# Minibinder variants against phosphohistidine phosphatase SixA

The target is phosphohistidine phosphatase SixA from Rhodospirillales.

Target sequence: MTLYLVQHGDALGKAQDPERPLSDKGLRDVRTMASFLAESGVRPRRIIHSGKTRAMETAMLLYEGIGDGVVEEIDIGLSPNDPTGPLKDLAESWDADIMVVGHLPFMGRMVAHLLGAESGPAPVAFEPGSVACLQMVEDGNWRIQWMIRPSLLQTLRNGT

Starting binder: MSVEEDAELEVYRRIIREFLRERKKNPNMSEPEMFKLFRERLREALRRLREEFEEERRRRGRR

Predicted complex (target, then binder):
Amino acid sequence: MTLYLVQHGDALGKAQDPERPLSDKGLRDVRTMASFLAESGVRPRRIIHSGKTRAMETAMLLYEGIGDGVVEEIDIGLSPNDPTGPLKDLAESWDADIMVVGHLPFMGRMVAHLLGAESGPAPVAFEPGSVACLQMVEDGNWRIQWMIRPSLLQTLRNGT
Amino acid sequence: MSVEEDAELEVYRRIIREFLRERKKNPNMSEPEMFKLFRERLREALRRLREEFEEERRRRGRR
């Protein structure tokens, strides 16, 4: 079981647009990430998202590049301050790879929860458009396989 | 940013905005089906754009 935790791409401020769609930077970052993941063979069978515009836009960009199944909003709360337990239970009960598009601080807390830390600082440094990959190795024990930030990928695009 | 990359971003922006509007108008339509439909529209729009740029390169690169 592999779980991909995604922070939505950079979004406009509420004062600029109340719906807070992705900024031009966010769009470029997520498109670049989707291309990289596609070339790396990442193919989640399910992409779920929080229902916020910025998360849905991020999910569409990812789905276009790497989707091999369905995309949907789910009833589990994925808001920044929602509890992480329900998503952990879902991930441990599902037998297919899942990608989850949401927000900080939720995504950082989720990684910490999977690694066995109930509280404390987030163990990975998310930025908008980042993807963390965790794999369940046995009986609810999780391990980080990788975490990639869009800033790492920027120079690779110049060489294409 | 290249001219081609800018044009691709505009296609993404346009198709994603259409997706969000259609989702609001048809709240009872299956979200997975909506995503599949707009993924195909996005891929087709990008394919057409890329063909236009390839044709322009062929004209410029023609001996």

All structures and binding outcomes here are computer predictions, not measurements.

## Contacts with target Y63, E64 and D24

The first variant changes binder F to L at position 35 and R to K at position 43. F35 lies against target A59, M60, Y63 and V71, while R43 forms a salt bridge and a backbone hydrogen bond with target E64. With both mutations in place, predicted binding is much weaker than for the starting design, which remains the template. L35 reaches only V71, K43 hardly meets E64, and binder E31 loses its hydrogen bonds. Either mutation could be responsible.

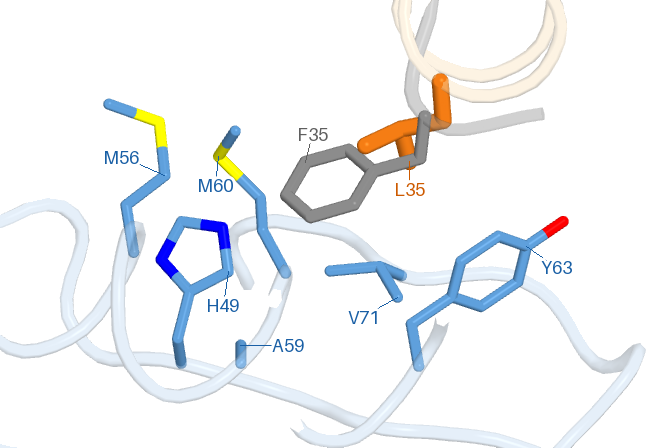
F to L at position 35 near target A59, M60, Y63 and V71, with the old side chain gray, the new one orange and target residues blue. These views use one predicted model apiece and draw its polar contacts as dashes; only those that persist from model to model count as bonds in the text.

Next come R to N at position 13 and R to V at position 43, replacing arginines that pair with target D24 and E64. In short, the prediction is much worse binding. N13 still touches target L27, but both salt bridges are gone. These acidic sites probably favor long, positive partners.

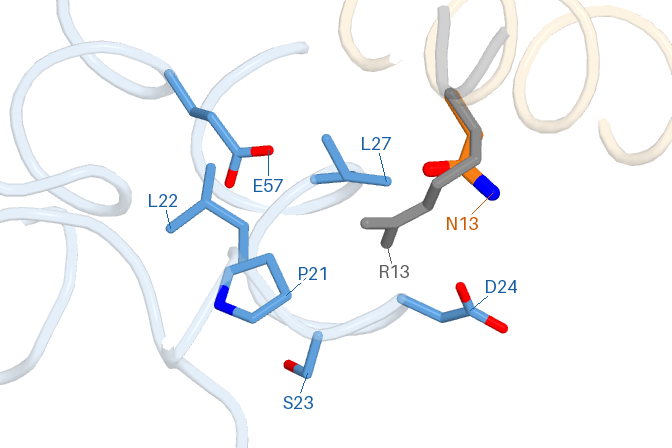
R to N at position 13, near target D24 and L27.

F to I at position 35 alone replaces the ring lying on target A59, M60, Y63 and V71. Relative to the template, it is predicted to bind far worse. I35 keeps Y63 and V71 but misses A59 and M60, and binder E31 loses its hydrogen bond to the target backbone. Hydrophobicity alone seems insufficient here without the ring's reach.

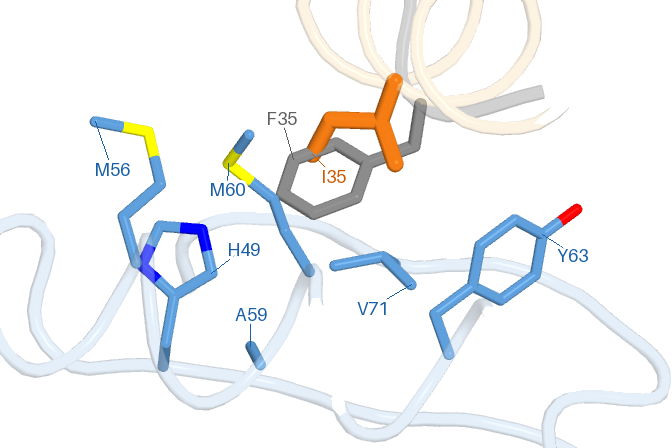
F to I at position 35, near target A59, M60, Y63 and V71.

## The rim and the area around target M60

This variant combines L to K at position 20 with P to T at position 32. Binder L20 rests on target M56 and E57, and P32 on V70. Swapping in the pair is expected to make a stronger binder, and it becomes the template. K20 keeps M56 and adds a salt bridge to E57, while T32 keeps V70 and hydrogen bonds to the backbone of V71. Both plausibly help by adding a polar bond while preserving packing.

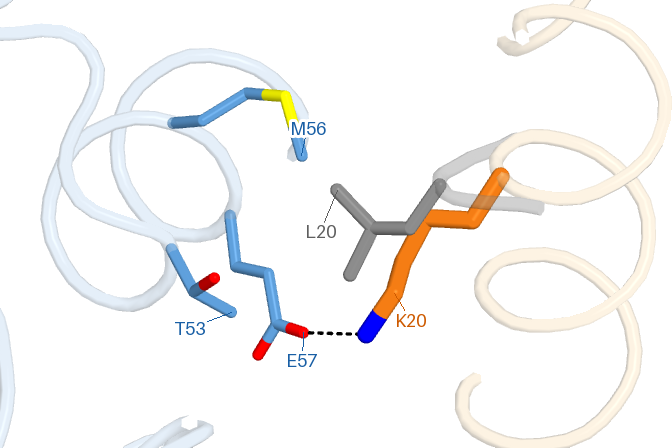
L to K at position 20, near target T53, M56 and E57.

The next mutations are E to D at position 5 and R to K at position 39. Binder E5 pairs with target R157, while R39 touches target Y63 and E64 and hydrogen bonds to the backbone of G67. Together they are predicted to benefit binding, and both are carried forward. K39 preserves the arginine's contacts, while D5 pairs with target R28 and R31 instead of R157. That switch may explain the gain, though neither mutation is tested alone.

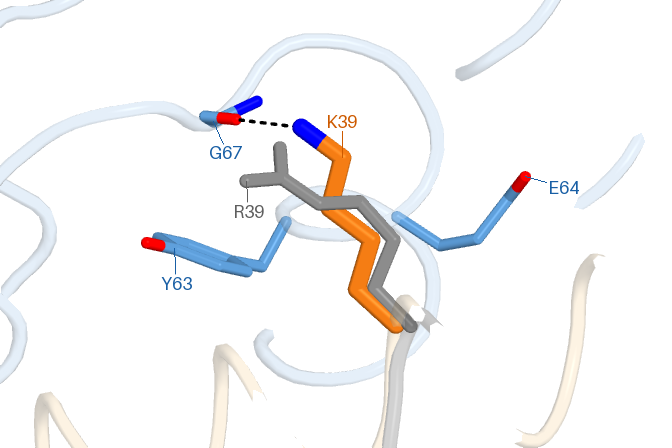
R to K at position 39, near target Y63, E64 and G67.

F to A at position 19 removes a binder ring that sits against target M60. With alanine in place, modelled binding is stronger, and this becomes the template. A19 scarcely reaches M60, but binder F38 now meets target L61. Removing bulk may let helix 2 settle more closely.

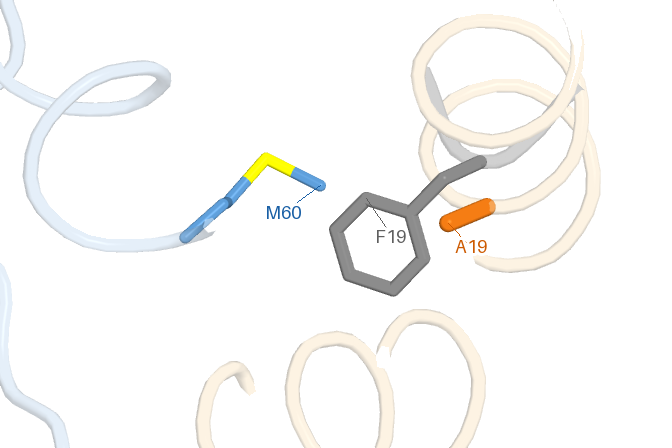
F to A at position 19, beside target M60.

## The middle of the two helices

Here R to F at position 13 accompanies F to E at position 35. Binder R13 bonds to target D24 and the backbone of L22, while F35 now covers target M56 as well as A59, M60, Y63 and V71. The forecast is much worse binding, and the template stays. No reliable bound arrangement emerges, so the new contacts are unknown. Losing a salt bridge and placing a charge on a nonpolar patch could both contribute.

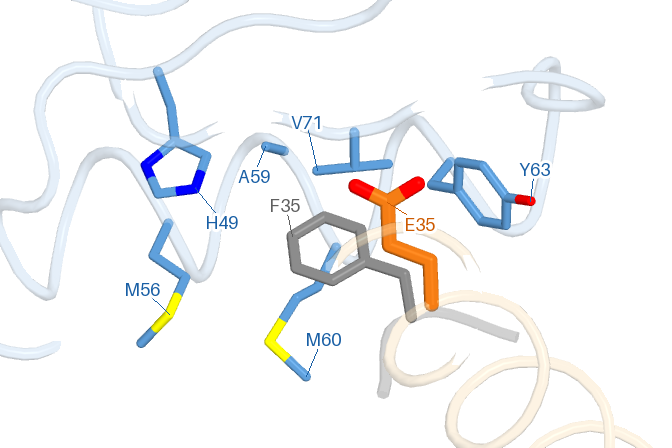
F to E at position 35, laid onto the template's pose near target M56, A59, M60, Y63 and V71.

Another variant pairs I to V at position 16 with F to S at position 35. Binder I16 touches target E57 and M60, which also borders F35. Relative to the template, the pair is expected to bind far worse. Its placement on the target is too uncertain to assign contacts, but both smaller side chains would probably leave nonpolar surface uncovered.

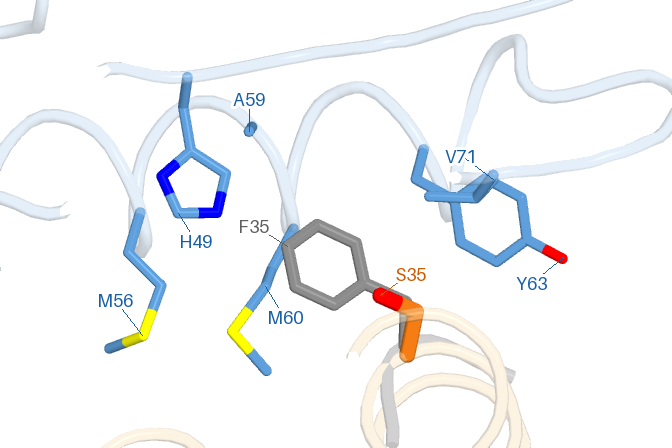
F to S at position 35, near target M56, A59, M60, Y63 and V71.

M to F at position 34 changes a binder residue that only grazes target M56. The swap should leave an about equally good binder, according to the prediction, and is not kept. F34 gains contact with target M60, and binder F35 with target H49. Extra contacts need not bring a gain.

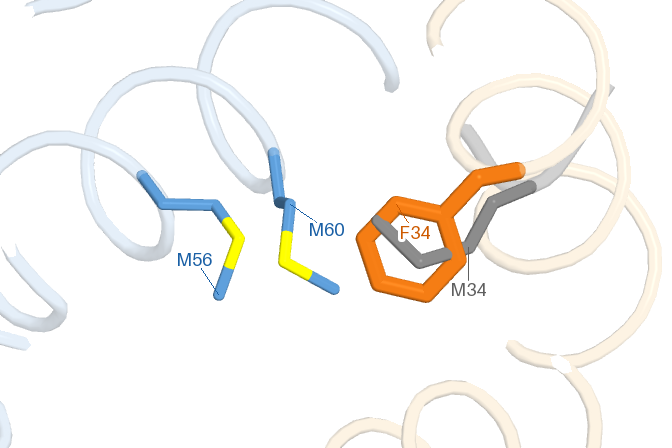
M to F at position 34, near target M56 and M60.

## Across the face from target R28 to E73

L to T at position 9 shortens a binder side chain lying against target D24 and R28. It is predicted to be detrimental to binding. T9 retains only D24, and binder D5 loses its salt bridge to R28. Leucine may hold the arginine's aliphatic stem in a useful position.

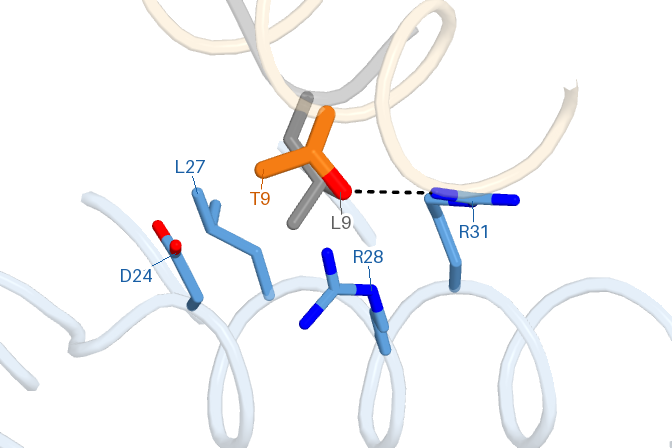
L to T at position 9, near target D24, L27, R28 and R31.

The next pair is I to A at position 16 and K to P at position 36. Binder I16 contacts target E57 and M60, and K36 leans on target Y63. With these in place, computed binding is much weaker. A16 hardly reaches its partners, and binder D5 loses both salt bridges. P36 still touches Y63, but proline may distort helix 2, so lost packing is only one possible cause.

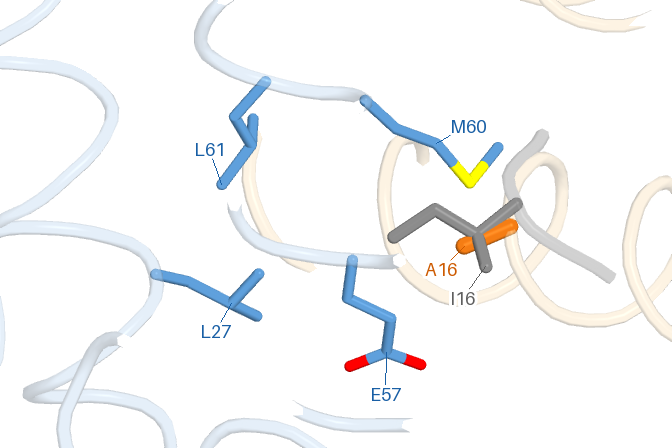
I to A at position 16, near target E57, M60 and L61.

E to I at position 31 comes with K to Y at position 39. Binder E31 hydrogen bonds to target H49 and the backbone of E73, and K39 to the backbone of target G67. The likely result is much worse binding. I31 touches target V71 and E73, Y39 touches only E64, and those hydrogen bonds disappear. They probably outweigh any relief from removing the binder's negative charge beside E73.

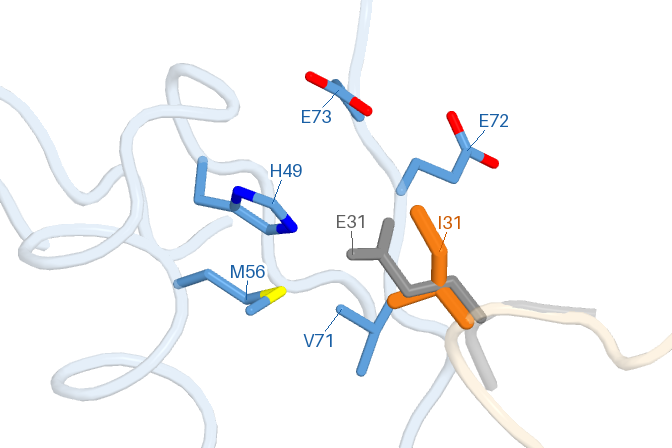
E to I at position 31, near target H49, V71 and E73.

This variant makes R to E at position 13 and F to Y at position 35. Binder R13 pairs with target D24, and F35 covers the patch around target M60. It is predicted to bind worse than the template. Y35 preserves the ring's packing and adds a hydrogen bond to the backbone of target M56, whereas E13 puts a like charge beside D24. Repulsion is the likelier cause, leaving tyrosine's own effect unresolved.

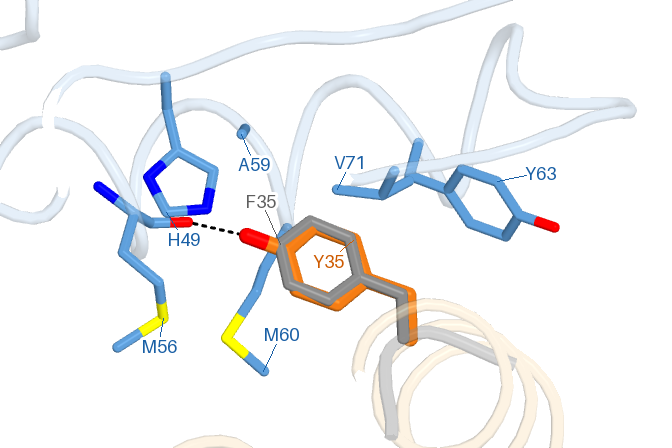
F to Y at position 35, near target M56, A59, M60, Y63 and V71.

I to E at position 16 and K to L at position 36 alter the binder residues touching target E57 and M60, and target Y63, respectively. Swapping them in is expected to give a weaker binder. Both keep those contacts, but E16 brings negative charge next to E57, a plausible penalty. Binder D5 also loses its salt bridges.

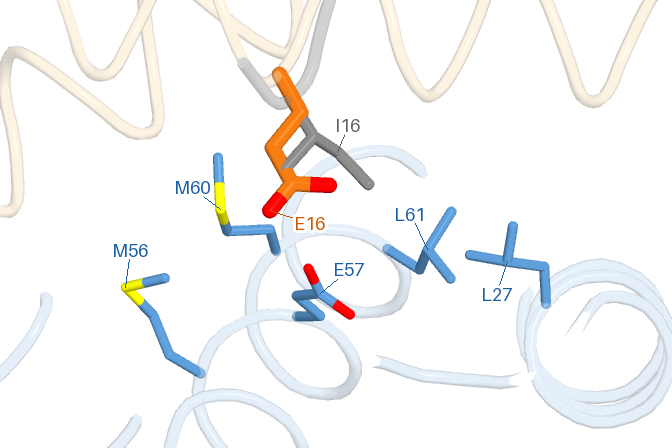
I to E at position 16, near target E57, M60 and L61.

## Helix 1 near target D24 and R31

Y to F at position 12 joins R to Q at position 13. Binder Y12 rests on target R31 and L61, while R13 bonds to target D24 and L22. The pair is predicted to harm binding. F12 loses L61, Q13 offers D24 only a neutral hydrogen bond, and binder D5's salt bridges vanish. Any of these losses may matter.

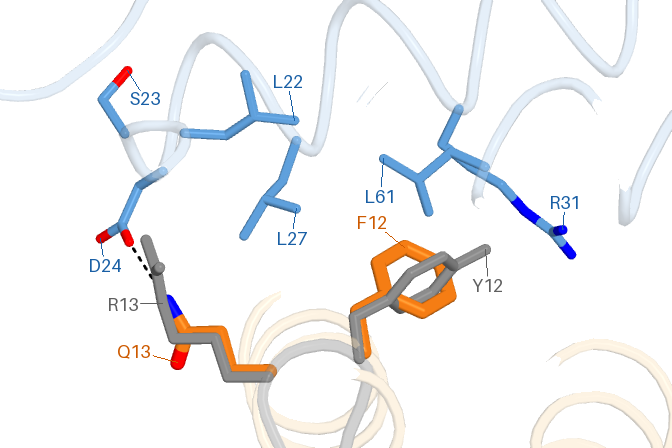
Y to F at position 12 and R to Q at position 13, near target D24, L27, R31 and L61.

D to Y at position 6 is combined with R to Q at position 13, replacing the binder's partners for target R28 and D24. With both in place, predicted binding is weaker. Y6 finds no lasting target contact, Q13 again hydrogen bonds to D24, and binder D5 again loses its salt bridges. Helix 1 seems to rely on these charge pairs.

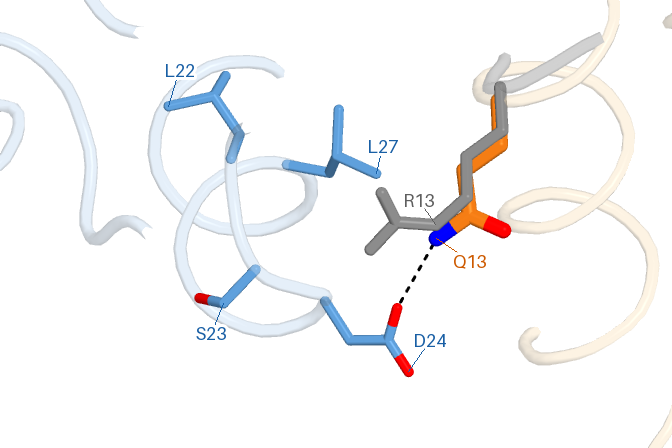
R to Q at position 13, near target L22, D24 and L27.

## What the target favors

The best design carries E to D at position 5, F to A at 19, L to K at 20, P to T at 32 and R to K at 39. It is predicted to bind far better than the starting design, with a confidently modelled interface.

Final binder: MSVEDDAELEVYRRIIREAKRERKKNPNMSETEMFKLFKERLREALRRLREEFEEERRRRGRR

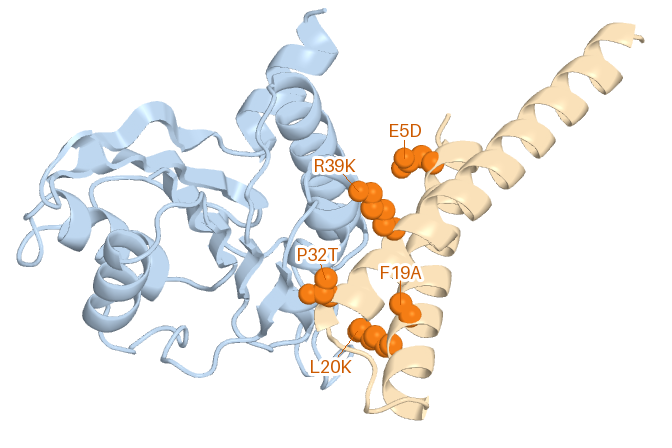
The final complex, with the target pale blue, the binder pale orange and side chains that differ from the start as orange spheres.

The predictions favor a nonpolar center, with an aromatic ring at binder position 35, isoleucine at 16 and leucine at 9. A small residue suits position 19, while a ring at 34 adds no clear benefit.

Around that center, they favor complementary charge: acidic binder residues at 5, 6 and 8 facing target R28 and R31, and binder R13, K20 and R43 facing target D24, E57 and E64. Binder E31, T32 and K39 supply hydrogen bonds to the target backbone. These polar preferences are less certain because they rest on paired mutations or modelled contacts alone.

The predictions argue against shrinking position 35 or 9 and, more tentatively, against shrinking 16, placing acids at 13 or 16, or putting proline at 36.